Fitting an antibody Fv to a DUF6883 protein

An arginine sits in a loop of the target, a DUF6883 domain-containing protein from Comamonadaceae, and offers its long, charged side chain to the antibody's CDR-L3. Helices and strands supply most of the remaining site. All structures and outcomes here are computed, and none has been confirmed by experiment.

Target sequence: MKPAPLPKERHIEKSKLVEYLLHPVNSRGKLGHFSRYGFNQGNWEALRDSLLRHAQENLVSAVVASQYGTKYIVTGALNTPSGRKPSPVVTAVWQQDTGETGVRFITAYPT

Starting Fv: VH: EVQLLESGGGLVQPGGSLRLSCAASGFTFSNSPMSWVRQAPGKGLEWVSAIVANSDDTYYADSVKGRFTISRDNSKNTLYLQMNSLRAEDTAVYYCAKIDIADSYWGQGTLVTVSS VL: DIQMTQSPSSLSASVGDRVTITCRASQSDDSFLNWYQQKPGKAPKLLIYAASSLQSGVPSRFSGSGSGTDFTLTISSLQPEDFATYYCQQHDGFPLSTFGQGTKVEIK

Structure prediction before any mutation:
Amino acid sequence: MKPAPLPKERHIEKSKLVEYLLHPVNSRGKLGHFSRYGFNQGNWEALRDSLLRHAQENLVSAVVASQYGTKYIVTGALNTPSGRKPSPVVTAVWQQDTGETGVRFITAYPT
Amino acid sequence: EVQLLESGGGLVQPGGSLRLSCAASGFTFSNSPMSWVRQAPGKGLEWVSAIVANSDDTYYADSVKGRFTISRDNSKNTLYLQMNSLRAEDTAVYYCAKIDIADSYWGQGTLVTVSS
Amino acid sequence: DIQMTQSPSSLSASVGDRVTITCRASQSDDSFLNWYQQKPGKAPKLLIYAASSLQSGVPSRFSGSGSGTDFTLTISSLQPEDFATYYCQQHDGFPLSTFGQGTKVEIK
């Protein structure tokens, strides 16, 4: 039985990229990974587009349901501005809040 | 059944070194990020270090950065923690942990005592 | 950095009591919040993951709630085997996590 597919309506808040993943302090070390592959606060739109493509090209690997909504876990290769091969494998977490049809981005981390 | 078994703990003097090992079985070790968590006697849990599956990325708590090195050998299903420049405050039970989004697996821990 | 503050640090209660333990994060980040039970000499045992999801094999008297910065573990009817220390844990998938300082529950 395959996990439910990731909902097609997907949103990534700018603050999740600029003030979290690409932030020198708030990323808690994740910036080191993303910067190695060519992402920074100045090109945050590239990370947004890469994460949206990652969600489109990779299958849901796990689903976690709760009273607050459903988390969808997607693992697979991430396109990067660096062109480095092999492409890094990243796990992204998306949240469908209770009562919503779409998902919002929560976090991503190297796998 | 996931199993994690720590070893290598013992008594060591301040400034000394010790290498912890964690033997893993019951899951595909090479696909799993792994962590070390410690607990000082009578105190709470403290995250120490983590490593991704491919060994390219390692992470450390500020209290151990520069002194501890996490590593793994996927061919031996083994996680390591090299501890250098040990201090009295490093005295703790050290747990090997596999912490997933919906699961958490821990070994029984290995005691490290740093004392003159 | 995210700080996790548990309250209370300890409590005493009778069998059958409803017990509530709280955990506050210093900032909201939509991360994962786990609750663990730890008995003396044993490794922590996962009770609740993702703030409110009950781990397989955990009695239904345990429940979790909360979101954002404020989280609660509830034991609806305390049993003798629930004597333990309880920890919350915040993590953002991997690699970093932060534990609360713990809450010791003693049975009268």

Numbering runs sequentially along each chain. Antibody residues carry VH or VL, and residues without a prefix belong to the target. Each variant is compared with the incumbent, the best design so far.

1. VL Phe32 rests against Lys71 and Val93, VL Asp92 bonds to Tyr20 and Lys30, and VL Gly93 grazes Tyr109. What do VL F32Y, D92Y and G93D do? Prediction: the variant comes out far behind. It has no reliable modelled placement, so neither new contacts nor a responsible substitution can be identified.

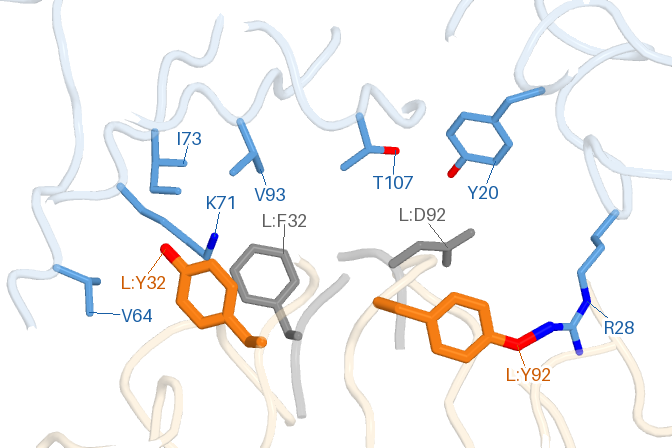
VL D92Y and F32Y near Tyr20, Lys71 and Val93, with old side chains gray, new ones orange and target residues blue. Here and below, any dashes link polar atoms that lie close in one sampled model; a bond that most other predictions lack is treated as absent in the text.

2. VH Tyr59 lies on Gly29, VL Tyr49 covers Val64, and VL Ser97 brushes Arg28. How do VH Y59F, VL Y49Q and VL S97G fare? Prediction: modelled binding is essentially unchanged. The phenylalanine only skims Pro110, the glycine has no lasting contact, and the glutamine still covers Val64, which apparently does not require an aromatic partner.

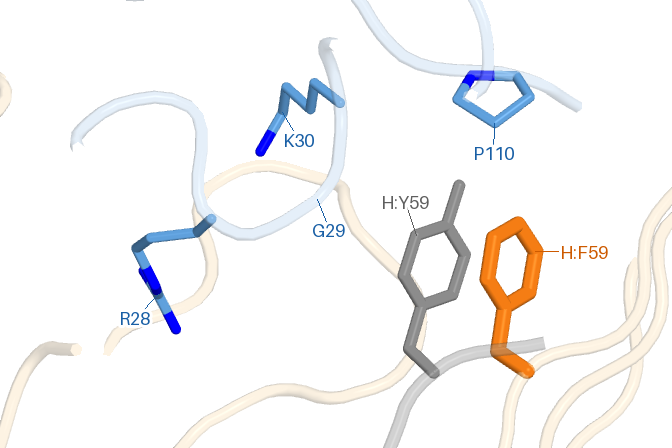
VH Y59F with Gly29 and Pro110.

3. VH Ala53 and VH Asn54 both skim Thr111, the target's last residue. What follows from VH A53H and N54S, with VL Y49I over Val64? Prediction: the modelled interaction is about as strong. The histidine reaches Val89 and hydrogen-bonds to the Thr111 backbone, and the isoleucine keeps Val64. The serine loses touch and VH Tyr59 leaves Gly29, so gains and losses may cancel.

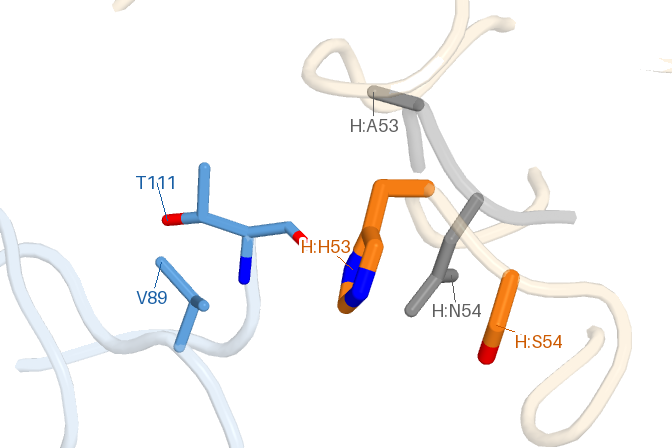
VH A53H and N54S with Val89 and Thr111.

4. What does VH N54G do alone, given the asparagine's marginal contact with Thr111? Prediction: it is expected to reduce affinity. The glycine makes no steady contact, and VL Gln90 loses its hydrogen bond to Arg28. Since serine was tolerated without a contact, glycine's flexibility may be the cost, loosening CDR-H2.

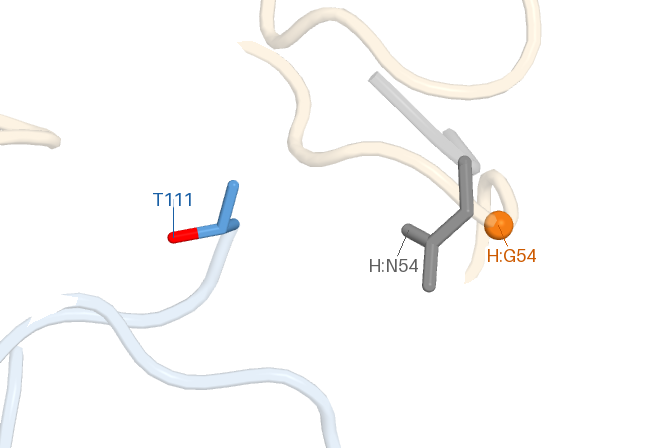
VH N54G beside Thr111.

5. VH Ile101 leans on Ile73, VH Ala102 has no regular partner, and VL Ser53 hydrogen-bonds to the Ala65 backbone. What about VH I101V, VH A102P and VL S53W? Prediction: the variant falls behind. The shorter valine leaves Ile73, the proline finds no contact, and the tryptophan gives up the hydrogen bond and takes Val64 from VL Tyr49. Lost hydrophobic packing is plausible, but the substitutions cannot be separated.

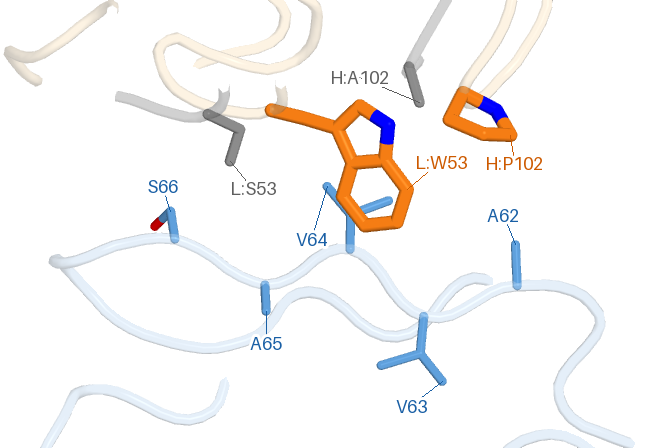
VL S53W and VH A102P near Val64 and Ala65.

6. VL Phe94 meets Tyr109 with its ring and Lys30 with its backbone. How does VL F94L fare alongside VH N54T, near Thr111, and VL S53N, at Ala65? Prediction: computed binding holds level. The leucine keeps Tyr109 but not the Lys30 bond, the asparagine preserves the Ala65 bond, and the threonine gains bonds to the Thr111 backbone. Similar chemistry seems to do similar work.

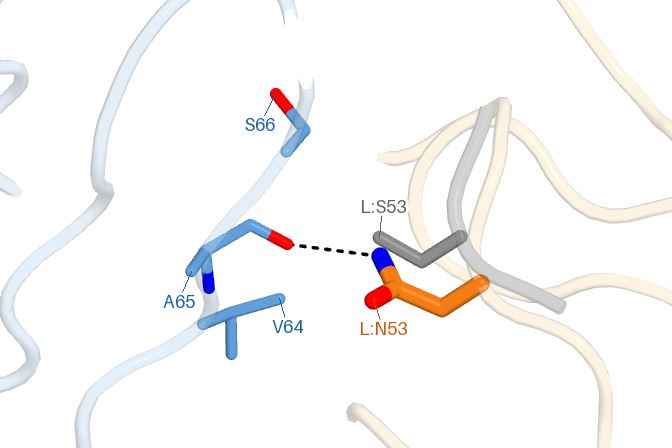
VL S53N beside Val64, Ala65 and Ser66.

7. VL Leu96 packs against Arg28. What happens when VL L96R joins the same VL S53N and F94L? Prediction: the modelled interaction is about equal. The Fv shifts, the new arginine has no steady contact, and VL Leu94 meets Lys30 and Pro110. New salt bridges, from VH Asp56 to Arg84 and VL Asp29 to Arg28, may offset the losses.

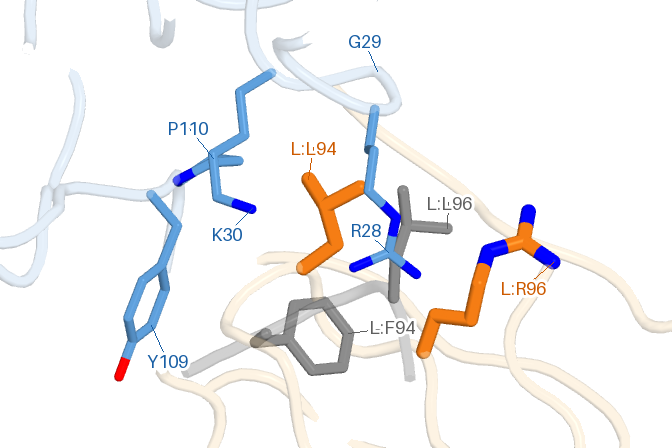
VL F94L and L96R with Arg28, Lys30, Tyr109 and Pro110.

8. What do VH A53L, at the edge of Thr111, and VL L96Y and S97G, both beside Arg28, accomplish? Prediction: expected affinity stays about the same. The leucine packs against Val89 and Thr111 and forms a backbone bond to the latter, while the tyrosine only grazes Arg28 and the glycine loses touch. Gains in VH perhaps balance losses in VL.

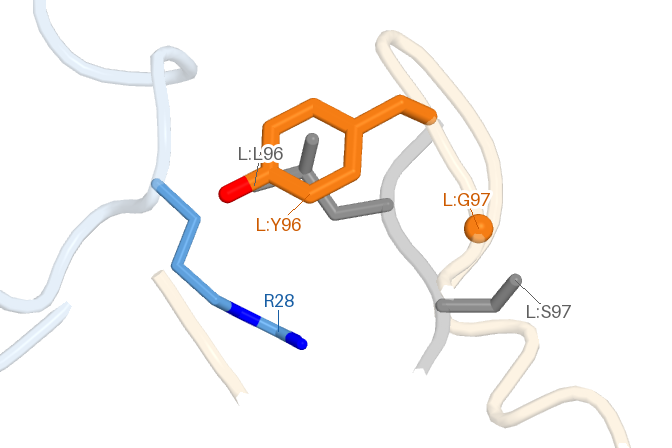
VL L96Y and S97G beside Arg28.

9. VL Ser52 lightly touches Ser66, Gln67 and Tyr68. What comes of VL S52G, with VH Y59F at Gly29 and VL S97K near Arg28? Prediction: the computed effect is neutral. Neither glycine nor lysine holds a contact, and the phenylalanine just brushes Gly29 and Pro110. The replaced side chains probably contribute little.

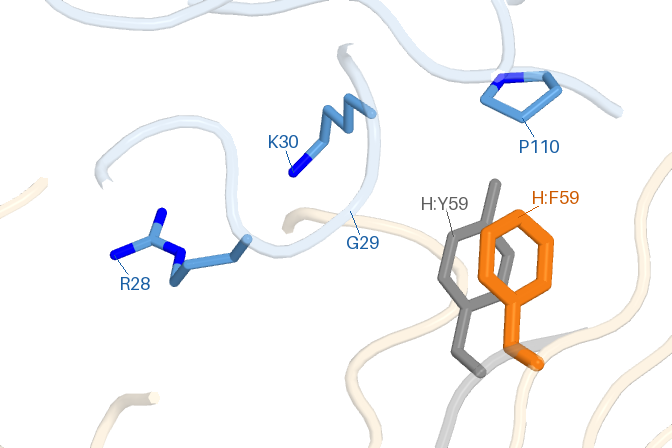
VH Y59F with Arg28, Gly29, Lys30 and Pro110.

10. VH Ile101 lies against Ile73 on a target strand. What is the effect of VH I101R alone? Prediction: modelled binding is reduced. The arginine still reaches Ile73 but gains no salt bridge. A charge is costly to strip of water, so it probably suits this nonpolar patch less well than isoleucine.

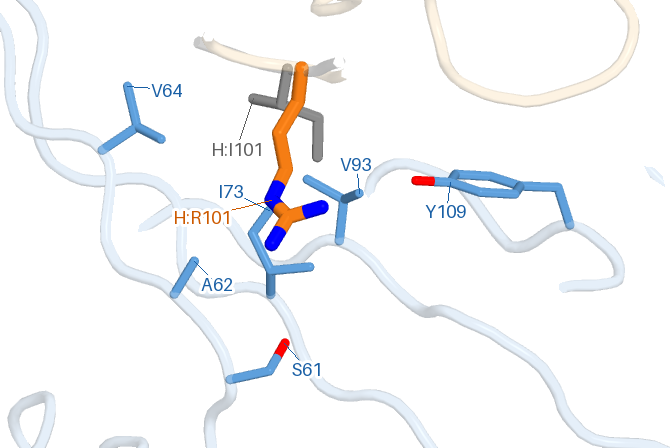
VH I101R with Val64, Ile73, Val93 and Tyr109.

11. VL Asp30 pairs with Arg104 and rests on Ile106. How does VL D30M fare with VH Y59H at Gly29 and VL L96P at Arg28? Prediction: the modelled interaction is much the same. The methionine moves to Tyr20, and the histidine and proline lack steady contacts. None of the original contacts seems essential, though new packing around Pro110 and Thr111 may compensate.

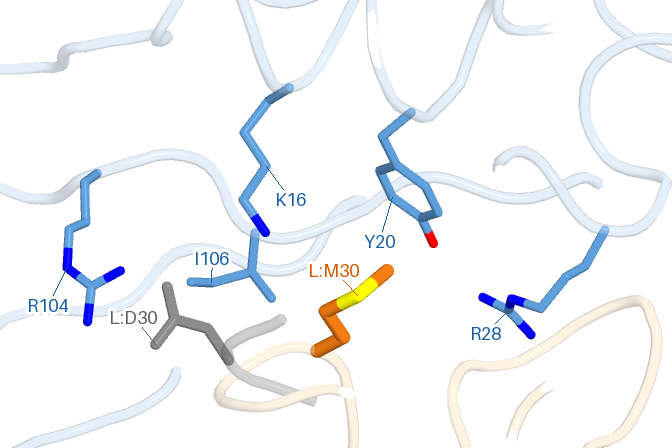
VL D30M with Lys16, Tyr20, Arg104 and Ile106.

12. What results from VH N54T near Thr111, VH I101K at Ile73 and VL L96D at Arg28? Prediction: the computed effect is negative. The threonine bonds to Thr111, the lysine stays against Ile73, and the aspartate barely reaches Arg28 despite their opposite charges. By analogy with arginine, the lysine is the likeliest cause, though it is not isolated.

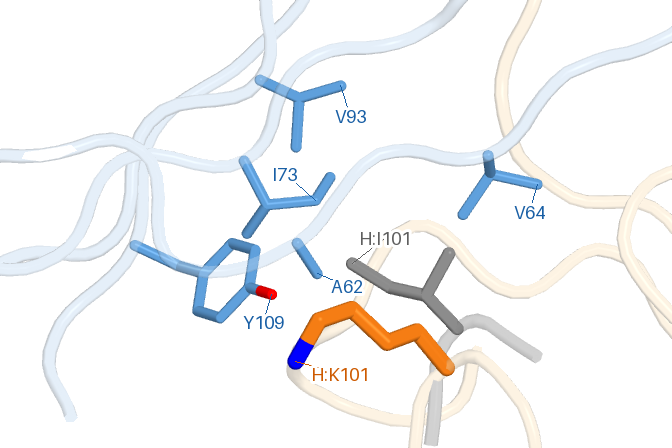
VH I101K with Val64, Ile73 and Val93.

13. VH Ala53 only skims Thr111. What does VH A53V do alone? Prediction: it is expected to reduce affinity. The valine packs against Thr111, so added contact does not explain the result. Unlike histidine and leucine, it gains neither Val89 nor the backbone bond, perhaps because branching close to the backbone constrains the loop.

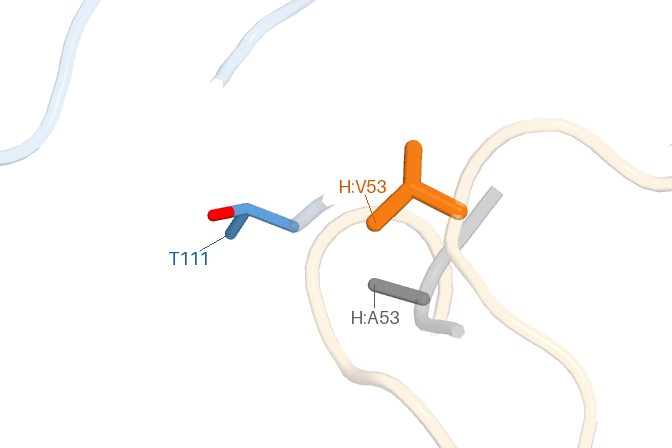
VH A53V beside Thr111.

14. VL Gln90 hydrogen-bonds to Arg28. What happens with VL Q90E, plus VL F32Y at Lys71 and Val93 and VL G93S near Tyr109? Prediction: the modelled interaction gets much weaker, with no dependable placement. Like variant 1, this one adds a hydroxyl at VL 32 and a side chain at VL 93. Either could disturb a close fit, but neither is tested alone.

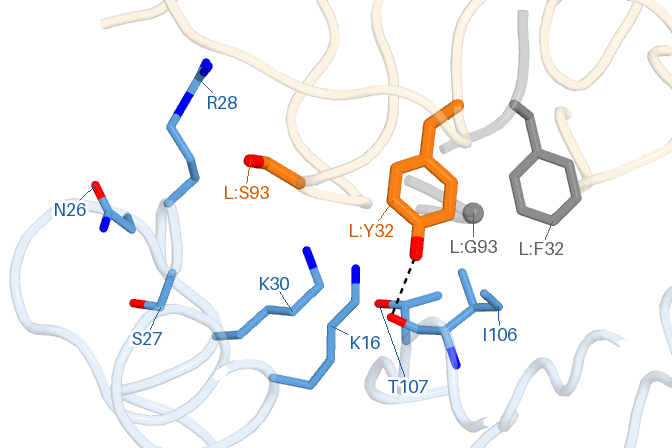
VL F32Y and G93S with Arg28, Lys30, Ile106 and Thr107.

15. VL Asp92 engages Tyr20 and Lys30. How does VL D92Y fare with VH Y59F at Gly29 and VL L96Y at Arg28? Prediction: computed binding is about unchanged. VL Tyr92 trades the polar bonds for light contacts, VL Tyr96 lies on Arg28, and the phenylalanine skims Gly29. D92Y alone therefore seems unlikely to explain variant 1.

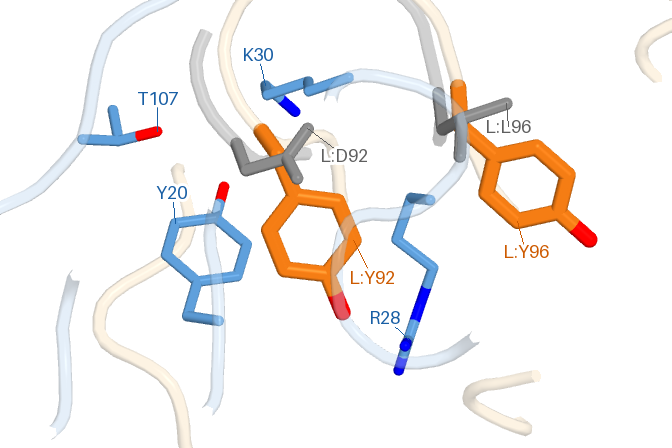
VL D92Y and L96Y with Tyr20, Arg28 and Lys30.

16. VH Val52 rests on Pro110. What does VH V52T, which exchanges a methyl for a hydroxyl, do? Prediction: the variant comes out ahead and becomes the incumbent. The threonine contacts both Pro110 and Thr111, VH Ala53 gains a backbone bond to Thr111, and VL Phe94 reaches Pro110, although VL Asp30 loses Arg104. A similarly shaped but more polar residue may seat CDR-H2 better against the chain's end.

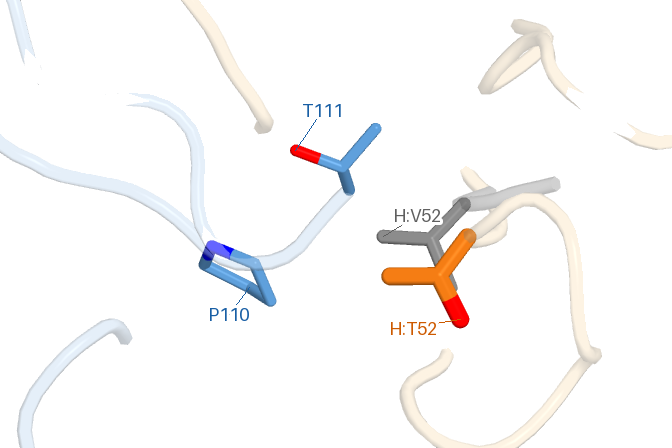
VH V52T with Pro110 and Thr111.

17. In this incumbent, VL Ser52 grazes Gln67, VL Asp92 holds Tyr20 and Lys30, and VL Phe94 contacts Lys30, Tyr109 and Pro110. What about VL S52T, D92K and F94I? Prediction: modelled binding is reduced. The Fv shifts, the threonine merely brushes Ala65, and the isoleucine hardly reaches Pro110. The lysine sits near Arg28, so repulsion and lost packing may both contribute.

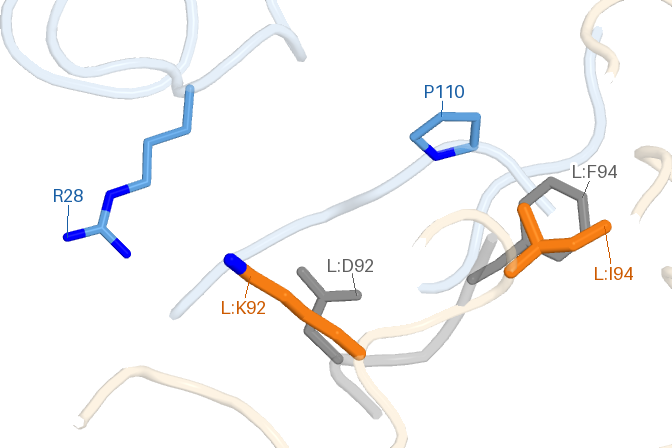
VL D92K and F94I with Arg28 and Pro110, the incumbent superimposed on the variant.

18. VH Met34 and VL Asp29 have no steady contacts in the incumbent, and VL Ser52 just touches Gln67. What do VH M34I, VL D29E and VL S52P bring? Prediction: the computed effect is positive, and all three are kept. The proline packs against Ser66 and Tyr68, and VH Ile101 adds Val93, while the other new residues stay out of contact. Proline's rigid ring is a plausible cause, though the credit cannot be assigned.

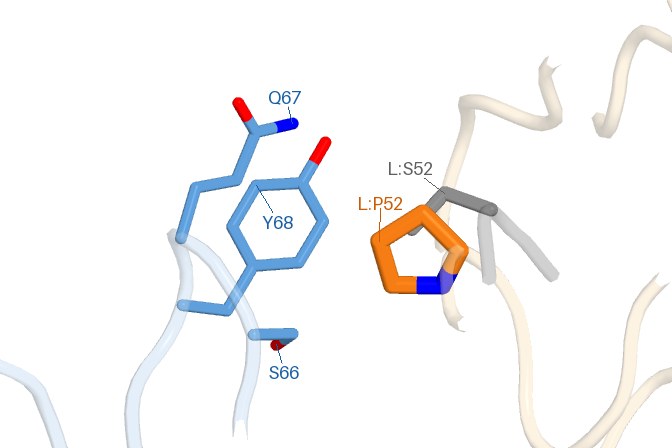
VL S52P with Ser66, Gln67 and Tyr68.

Variant 18 is the best design overall. It carries VH M34I and V52T with VL D29E and S52P, and it comes out far ahead of the start in the prediction, with a confidently modelled interface.

Final Fv: VH: EVQLLESGGGLVQPGGSLRLSCAASGFTFSNSPISWVRQAPGKGLEWVSAITANSDDTYYADSVKGRFTISRDNSKNTLYLQMNSLRAEDTAVYYCAKIDIADSYWGQGTLVTVSS VL: DIQMTQSPSSLSASVGDRVTITCRASQSEDSFLNWYQQKPGKAPKLLIYAAPSLQSGVPSRFSGSGSGTDFTLTISSLQPEDFATYYCQQHDGFPLSTFGQGTKVEIK

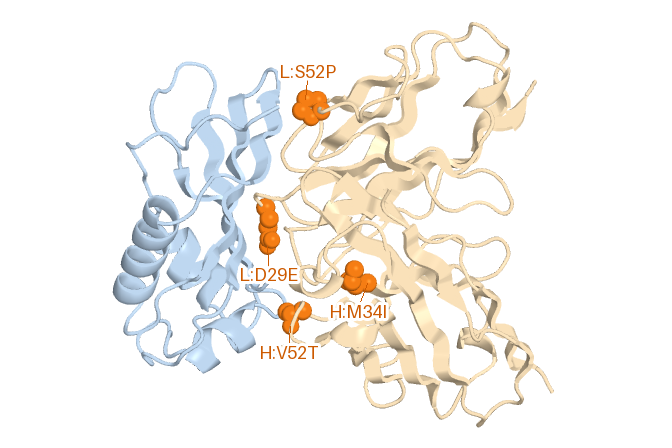
The final complex, with the target pale blue, the Fv pale orange and side chains that differ from the start as orange spheres.

The predictions favor nonpolar cover for the target's strands: isoleucine at VH 101 against Ile73, Val93 and Tyr109, phenylalanine at VL 32 against Lys71, Val93 and Thr107, and a sizeable hydrophobic residue at VL 94 against Tyr109 and Pro110. They favor threonine at VH 52 beside Pro110 and Thr111, and proline at VL 52 suits Ser66 and Tyr68 in the final model. Aspartates at VH 57, VL 30 and VL 92 meet Arg36, Lys16 and Lys30, although the two in VL appear replaceable. VH 59, VL 49, VL 96 and VL 97 tolerate varied side chains.

The predictions disfavor a positive charge at VH 101, valine at VH 53 and glycine at VH 54. On less direct evidence, they also argue against lysine at VL 92 and against combining tyrosine at VL 32 with the loss of glycine at VL 93.